# Shaping an antibody against an Oscillospiraceae methyltransferase

The surface covered by the antibody had a hydrophobic helical patch, an exposed strand edge, and loops rich in charged residues. It belonged to a methyltransferase from Oscillospiraceae, and the sequence used may represent one domain of that protein. All structures and effects described here came from computational prediction and may not match real binding.

Target sequence: MHEESRDKIFVELFFPAGEKIYEARLPLDLRIHEITLLLSKLMEEIVPGSYKARGPAVLCDRKSGSIFSGVKTPRELGWKNGIQLLLL

Starting antibody variable domains: VH: QVQLVQSGPEVKKPGASVKVSCKASGYTLTPYELSWVRQAPGQGLEWLGWINLLSGKTNYAQKFQGRVTMTTDTSTSTASMELRSLRSDDTAVYYCARDPFIMRLSGTTTITPLDDPWGQGTLVTVSS VL: DIQMTQSPVSLSASVGDRVTITCRASQSGYSDVNWYQQKPGRAPKLLIYYGSLTLTGGPSRFSGRGSETEFSLTISSLQPEDFATYYCQQTGSVPYTFGQGTKLEIK

Structure prediction before any mutation:
């Protein structure tokens, strides 16, 4: 198993108003602020009515409520398949 | 619906460069990876690299490192691939291709792609 | 680089047959394998995403299976329109290499 050579993982994605849970395939080596922008644009385009940005989007660990540092990458943060994310 | 529409065929001499463009027709490009893939006549598919449409970051296959440049212009919803120092064995159809899907409803076993993931292809002929 | 070795290189089968095409990765731990169908003069068309996910509204006769180093595409009941070349691709680690292709001919 070569975890360092993988470049994407699957995550679970939650929203404050959403009843639905999404699975997303996310790059391990983009910074969190880039991933957050990617997710907010995707939600505006492909999941109508699920998400409306009211300002800069924020990505949190759903279990702890902690905001991820925007300058870190998922690989640096140790994300594993199945991590639960909350997009605000 | 969005389609990827590529620039027209090119005929080039060895040593020249070619630039192939790929434009989303309809709305904006989805902000994730766009790959470039080629297919020589009668041969299989060969991956050249990708560009991340949000960040502009690129990753090129080792074989093309130093000869290929991939760029994007979000204002025109256009991505481009330039291949330099052409050789006769660069004769191929060049495709742009999006990641067909990166998000789905949890628990499903199917996906619904947002759009066609592949452009129609661009024939580049390199002849002496 | 991860090499993807497809087999067979070609095969002929009759309408109604069950056929299986295999793809072997040179390294384990990558389940990010896509399958494509390509007809002459056309761009490849996605059949299977990430090992086993199918397309909504697509034909149910196509299925993908596999893990680690062994992946397969199965057509449960071959139809005349299934004449094509089939490719696997790993998308777990750059470069996103393709298999060599399998040409399927319908008798």
């Amino acid at each position: 198993m070569h975890e360092e050579s993988r470049d994407k993982i699957f995550v679970e994605l939650f929203f404050p108003a959403g009843e639905k849970i999404y699975e997303a395939r996310l790059p391990l080596d983009l910074r969190i602020h880039e991933i957050t922008l990617l997710l907010s644009k995707l939600m505006e385009e492909i999941v109508p009515g699920s998400y409306k940005a009211r300002g800069p989007a924020v990505l949190c660990d759903r279990k702890s409520g902690s905001i991820f540092s925007g300058v870190k990458t998922p690989r640096e943060l140790g994300w594993k398949n199945g991590i639960q994310l909350l997009l605000l | 619906q969005v389609q990827l529409v590529q620039s027209g065929p090119e005929v080039k001499k060895p040593g020249a460069s070619v630039k192939v463009s790929c434009k989303a027709s309809g709305y904006t490009l989805t902000p994730y990876e766009l790959s470039w893939v080629r297919q020589a006549p009668g041969q299989g598919l060969e991956w050249l690299g990708w560009i991340n449409l949000l960040s502009g970051k690129t990753n090129y296959a080792q074989k093309f490192q130093g000869r290929v440049t991939m760029t994007t212009d979000t204002s025109t919803s256009t991505a481009s691939m330039e291949l330099r120092s052409l050789r006769s064995d660069d004769t191929a159809v060049y495709y742009c291709a999006r990641d067909p899907f990166i998000m789905r409803l949890s628990g499903t076993t199917t996906i619904t792609p947002l759009d066609d993931p592949w452009g129609q292809g661009t024939l580049v002929t390199v002849s002496s | 680089d991860i090499q993807m070795t497809q087999s067979p290189v070609s095969l002929s089968a009759s309408v109604g047959d069950r056929v299986t095409i295999t793809c072997r990765a040179s390294q384990s731990g990558y389940s990010d394998v896509n399958w494509y169908q390509q007809k002459p003069g056309r761009a490849p068309k996605l059949l299977i995403y990430y090992g086993s996910l199918t397309l909504t509204g697509g034909p149910s006769r196509f299925s993908g299976r596999g893990s680690e180093t062994e992946f397969s595409l199965t057509i449960s009941s071959l139809q005349p329109e299934d004449f094509a070349t089939y490719y696997c691709q790993q998308t777990g680690s750059v470069p996103y290499t393709f298999g060599q292709g399998t040409k399927l001919e319908i008798k």

Residues were numbered sequentially along each chain, not by an antibody convention. Heavy-chain CDR-H3 lay along the target strand at Ile21 and Glu23, with its Met103 among target Tyr22, Leu42 and Met43. CDR-H1 and CDR-H2 met the helix around target Leu38, while the light chain faced target Arg6, Asp7 and Arg25. Each candidate was made from, and compared with, the current lead, initially this antibody.

## The helical patch and its charged border

The first candidate combined heavy-chain F101I and I102E. Phe101 had no stable contact, whereas Ile102 rested against target Leu42. Predicted binding was essentially unchanged. Ile101 only grazed target Leu42, and Glu102 brushed the target strand. A new hydrogen bond from heavy-chain Lys57 to the backbone of target Asp29 may have offset the lost packing.

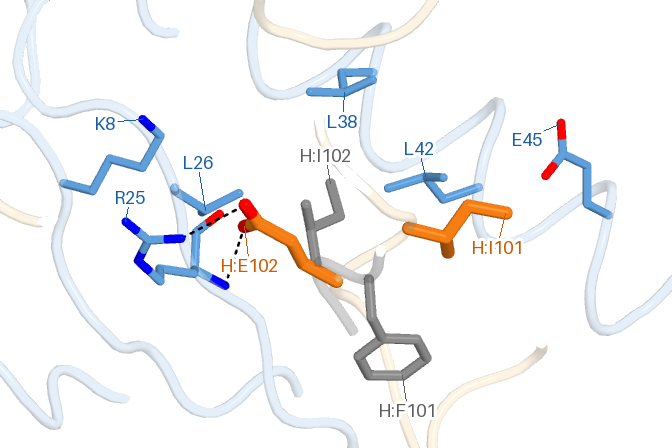
Heavy-chain F101I and I102E near target Arg25, Leu38 and Leu42, with old side chains gray, new ones orange and target residues blue. Dashes in these pictures mark polar contacts in a single prediction; some don't hold up in repeat predictions, and the text doesn't count them.

Heavy-chain I102L altered the same neighbor of target Leu42, alongside light-chain Y30W, whose tyrosine had hydrogen-bonded to target Ser5 and lain against Arg6. The pair made no clear difference to modelled binding. Leu102 met target Phe10 and formed a backbone bond with Arg25, while Trp30 kept only the packing on target Arg6. Gains and losses plausibly balanced.

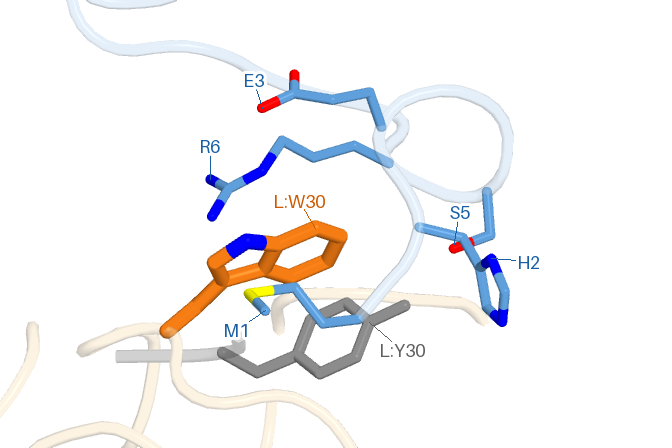
Light-chain Y30W near target Ser5 and Arg6, with the old binder laid onto the new pose.

Next came heavy-chain P31W and light-chain Y49D. The proline had contacted target Leu38 and Lys41, and the framework tyrosine had just reached Arg25. Binding was expected to stay level. Trp31 packed against target Leu42, and Asp49 formed a salt bridge with target Arg25. That arginine lost its bond to the backbone of light-chain Thr91, suggesting an exchange of partners with little net benefit.

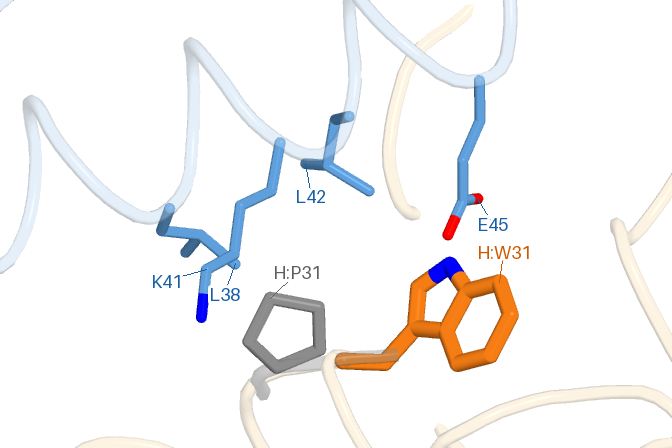
Heavy-chain P31W beside target Leu38, Lys41, Leu42 and Glu45.

Heavy-chain Y32I replaced a ring lying on target Leu38 and Leu42, and light-chain S31D replaced a serine at the fringe of target Arg6. The prediction again showed little change. Neither new side chain made much contact, but heavy-chain Phe101 now covered target Leu42 and heavy-chain Asp99 paired with target Lys8, perhaps in compensation.

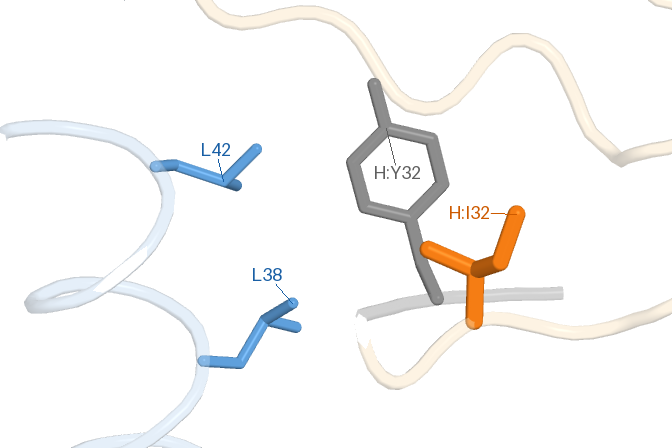
Heavy-chain Y32I beside target Leu38 and Leu42.

Heavy-chain R104D was then paired with light-chain D32E. Arg104 had held target Glu23 through packing, a backbone bond and a salt bridge, while Asp32 had bridged target Arg6 and Arg25. These replacements were predicted to impair binding severely. The antibody could not be placed reliably, so its new contacts were unknown. Repulsion from target Glu23 was a likely cause, although the longer light-chain acid may also have fitted poorly between the arginines.

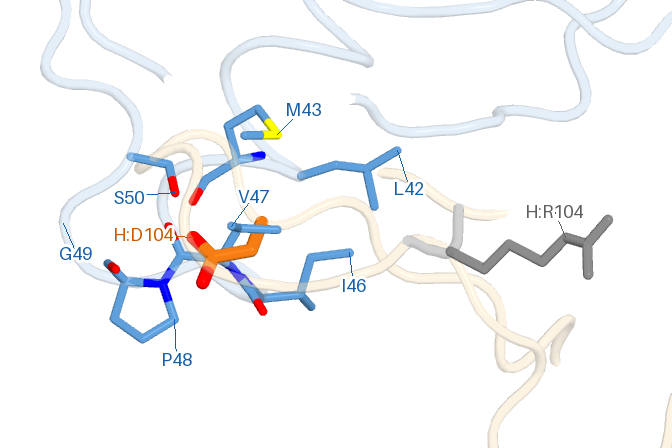
Heavy-chain R104D laid onto the earlier design's pose, with target Leu42, Met43 and Ile46 drawn.

Heavy-chain Y32R and light-chain Y50E removed two rings, the first from target Leu38 and Leu42, the second from Phe10. Computed binding remained comparable. Arg32 found no lasting partner. Glu50 formed a salt bridge with target Arg25, but light-chain Thr91 lost its bonds to that residue, apparently another even trade.

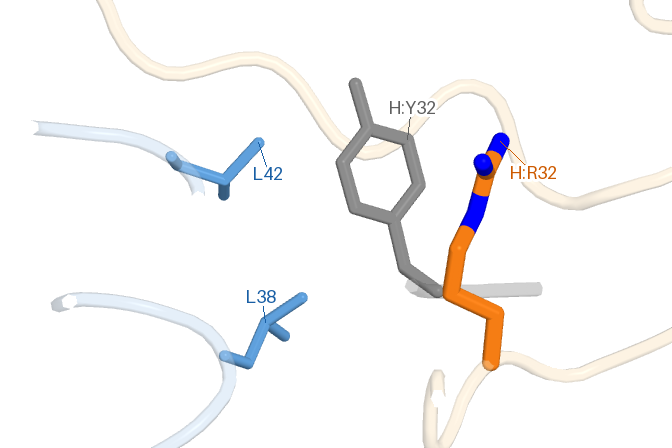
Heavy-chain Y32R near target Leu38 and Leu42.

## The strand edge and neighboring loops

Heavy-chain S106E changed a serine bonded to the backbone of target Ile21 and to Glu23. Its companion, light-chain Y50F, trimmed the hydroxyl from the ring against target Phe10. Together they were predicted to be neutral. Glu106 sat close to the like charges of target Glu12 and Glu23, but its backbone bond survived, as did packing at both replaced positions, which probably made the charge tolerable.

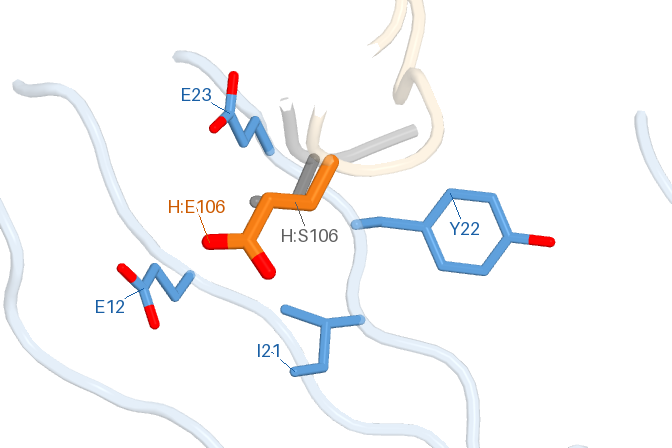
Heavy-chain S106E beside target Glu12, Ile21 and Glu23.

Heavy-chain N52R and S55N replaced two CDR-H2 residues that only skimmed target Leu30 and, for the serine, Glu34. This candidate was predicted to improve binding and became the current lead. Arg52 lay against target Pro27 and formed a salt bridge with Asp29, while Asn55 hydrogen-bonded to target Glu34. Longer hydrogen-bond donors seemed to reach acidic groups that the shorter ones had missed, though neither replacement was tested alone.

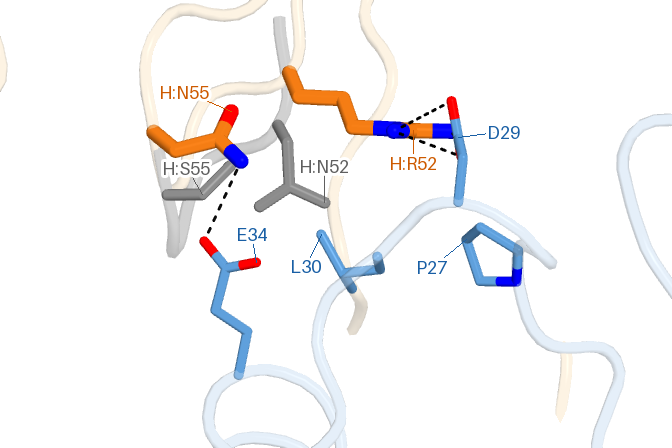
Heavy-chain N52R and S55N with target Pro27, Asp29, Leu30 and Glu34.

On that background came light-chain T91D and G92F. Thr91 had hydrogen-bonded to target Arg25, and Gly92 had shared a backbone bond with target Asp7. Predicted binding improved, and both replacements joined the current lead. The backbone bonds persisted, while Asp91 added a salt bridge to target Arg25 and Phe92 covered target Ser5 and Arg6. Charge pairing, added packing or both probably outweighed a lost bond between light-chain Tyr96 and target Lys8.

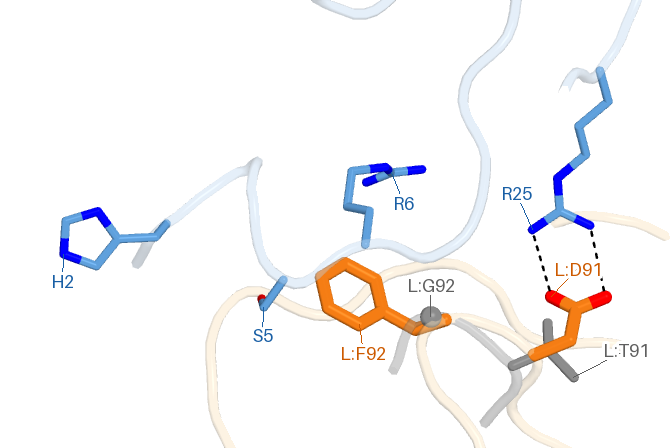
Light-chain T91D and G92F with target Ser5, Arg6 and Arg25.

## CDR-H3 and the surrounding rim

Heavy-chain I102E returned, now with heavy-chain T112I. In the current lead, Ile102 touched target Leu42 and bonded to the backbone of Arg25, while Thr112 had no consistent partner. The combination was predicted to impair binding. Glu102 kept neither interaction, Ile112 scarcely reached target Tyr22, and heavy-chain Asp99 lost its salt bridge to target Lys8. A charge may have suited this hydrophobic site poorly, but I102E had been tolerated earlier, so the background or the accompanying replacement probably mattered.

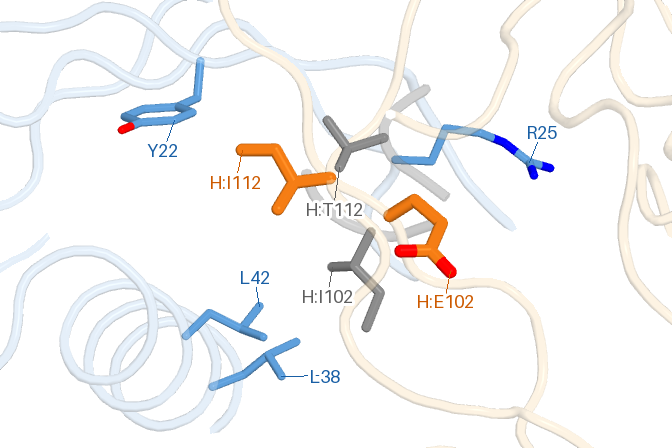
Heavy-chain I102E and T112I with target Tyr22, Arg25 and Leu42.

Heavy-chain R104Y exchanged the arginine paired with target Glu23, and light-chain S93D changed a serine lightly touching target Ser5 and Asp7. Modelled binding weakened. Tyr104 still packed against and hydrogen-bonded to target Glu23, but could not form a salt bridge. Asp93 settled against target Ser5 and Arg6, while light-chain Phe92 lost contact with the former. The missing positive charge was a plausible cause, though not an isolated one.

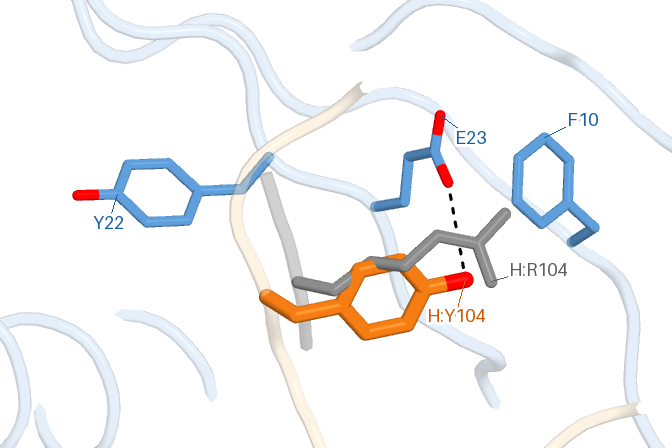
Heavy-chain R104Y near target Phe10, Tyr22 and Glu23.

Light-chain S28W and Y49W introduced two tryptophans. Ser28 had grazed target Met1, whereas Tyr49 by now both packed against and hydrogen-bonded to target Arg25. The pair was expected to impair binding. Trp28 remained peripheral, and Trp49 contacted target Phe10 and Arg25 without the hydrogen bond. Extra aromatic surface may have been a poor substitute for that polar contact.

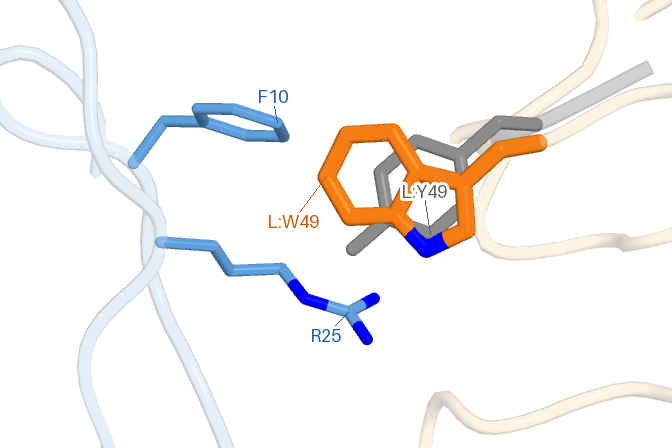
Light-chain Y49W beside target Phe10 and Arg25.

Heavy-chain S106T and light-chain S28Y replaced serines that, respectively, lay bonded along target Ile21 and brushed Met1. Little changed in predicted binding. Thr106 kept the backbone pairing and added a hydrogen bond to target Ile21, while Tyr28 hardly engaged. Preserved strand geometry seemed to matter more than the extra bond.

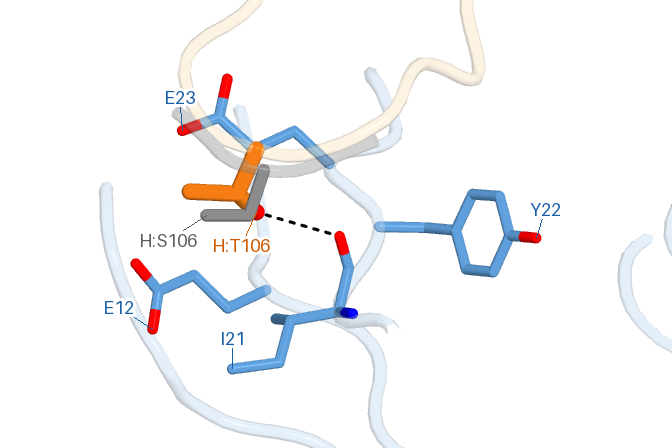
Heavy-chain S106T beside target Ile21, Tyr22 and Glu23.

Heavy-chain R104P and S106I changed the residues whose backbones paired with target Glu23 and Ile21. The prediction was for impaired binding. Both new residues still touched their partners, but the backbone bonds and the salt bridge disappeared. Proline lacks an amide hydrogen and restricts the backbone, so it may have disrupted pairing along this stretch.

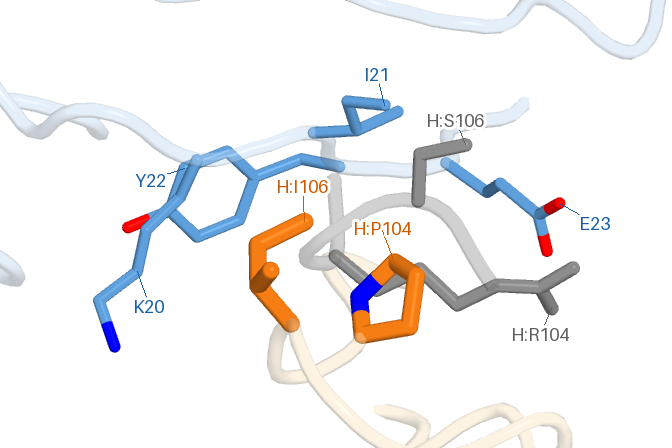
Heavy-chain R104P and S106I along target Lys20 to Glu23, with the old binder laid onto the new pose.

Heavy-chain I102V shortened the side chain against target Leu42, and light-chain S28K altered the marginal contact with target Met1. Expected binding held steady. Val102 lost the packing but retained its backbone bond to target Arg25, and Lys28 stayed at the fringe. Heavy-chain Arg52 also left target Pro27, suggesting that neither packing contact was essential.

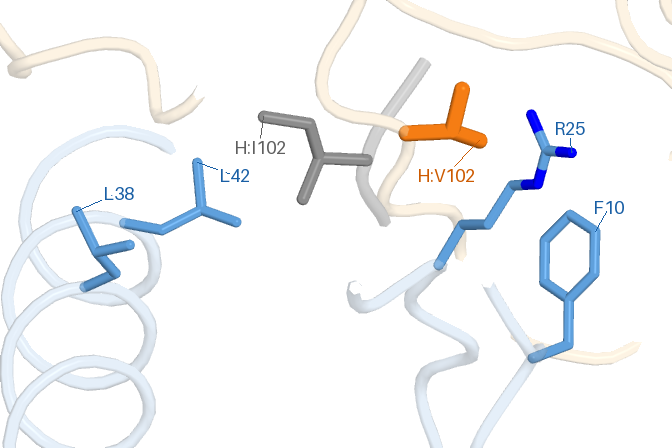
Heavy-chain I102V with target Phe10, Arg25 and Leu42.

Heavy-chain I102D accompanied light-chain Y96N. The isoleucine had contacted target Arg25 and Leu42, and the tyrosine had packed against and hydrogen-bonded to target Asp7. This pairing was predicted to impair binding. Asp102 kept only the backbone bond, and Asn96 fell almost out of reach of target Asp7. Because valine had shed the same packing harmlessly, the added charge or the missing tyrosine was the likelier cause.

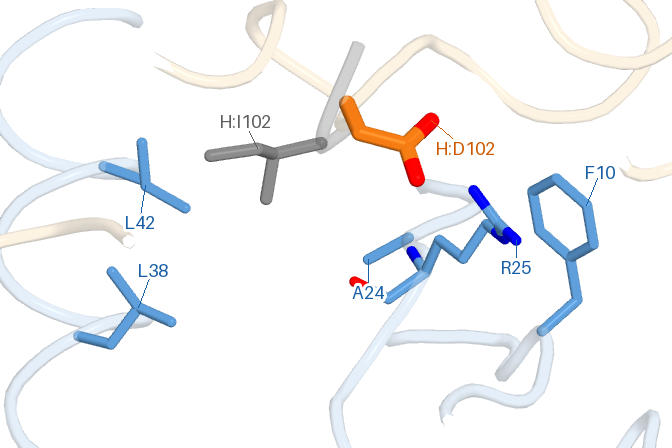
Heavy-chain I102D with target Ala24, Arg25 and Leu42.

Heavy-chain L54F enlarged a residue resting on target Glu34 and Leu37, while light-chain D32V replaced the acid between target Arg6 and Arg25. Computed binding declined. Phe54 retained only the contact with target Glu34, and Val32 had no stable partner. The lost salt bridges offered the simplest explanation, although poorer helix packing could have contributed.

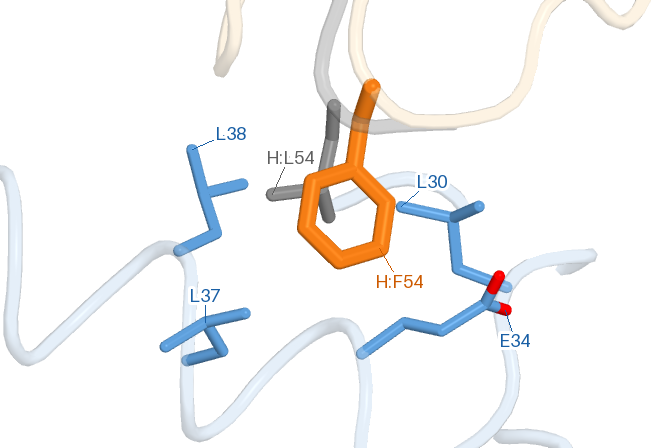
Heavy-chain L54F near target Leu30, Glu34 and Leu37.

## The interface as a whole

The best design carried heavy-chain N52R and S55N with light-chain T91D and G92F. It was predicted to bind better than the starting antibody, and its interface was modelled with moderate confidence.

Final sequences: VH: QVQLVQSGPEVKKPGASVKVSCKASGYTLTPYELSWVRQAPGQGLEWLGWIRLLNGKTNYAQKFQGRVTMTTDTSTSTASMELRSLRSDDTAVYYCARDPFIMRLSGTTTITPLDDPWGQGTLVTVSS VL: DIQMTQSPVSLSASVGDRVTITCRASQSGYSDVNWYQQKPGRAPKLLIYYGSLTLTGGPSRFSGRGSETEFSLTISSLQPEDFATYYCQQDFSVPYTFGQGTKLEIK

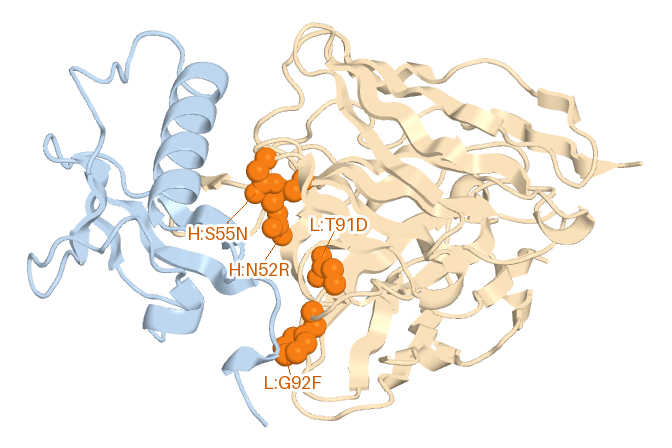
The whole final complex, with the target pale blue, the binder pale orange and side chains that differ from the start as orange spheres.

The predictions favored a CDR-H3 that paired with the target strand through the backbones of heavy-chain positions 102, 104 and 106. An aliphatic residue suited 102, arginine suited 104 opposite target Glu23, and 106 accepted serine, threonine or glutamate. Heavy-chain Met103 occupied the hydrophobic patch, although it was never varied.

Around that core, the predictions favored complementary polar groups: heavy-chain Arg52 and Asn55 facing target Asp29 and Glu34, and light-chain Asp32 and Asp91 facing the target's Arg6 and Arg25 patch. Aromatic residues completed the light-chain surface, with Phe92 over target Ser5 and Arg6, and light-chain Tyr49 and Tyr96 hydrogen-bonded to target Arg25 and Asp7, respectively.

Predicted binding suffered in candidates that replaced heavy-chain Arg104 or light-chain Asp32 or Tyr96, broke the strand pairing, carried tryptophans at light-chain 28 and 49, or put an acid at heavy-chain 102 in the improved antibody. Since every candidate contained two replacements, these preferences for individual positions remained inferences.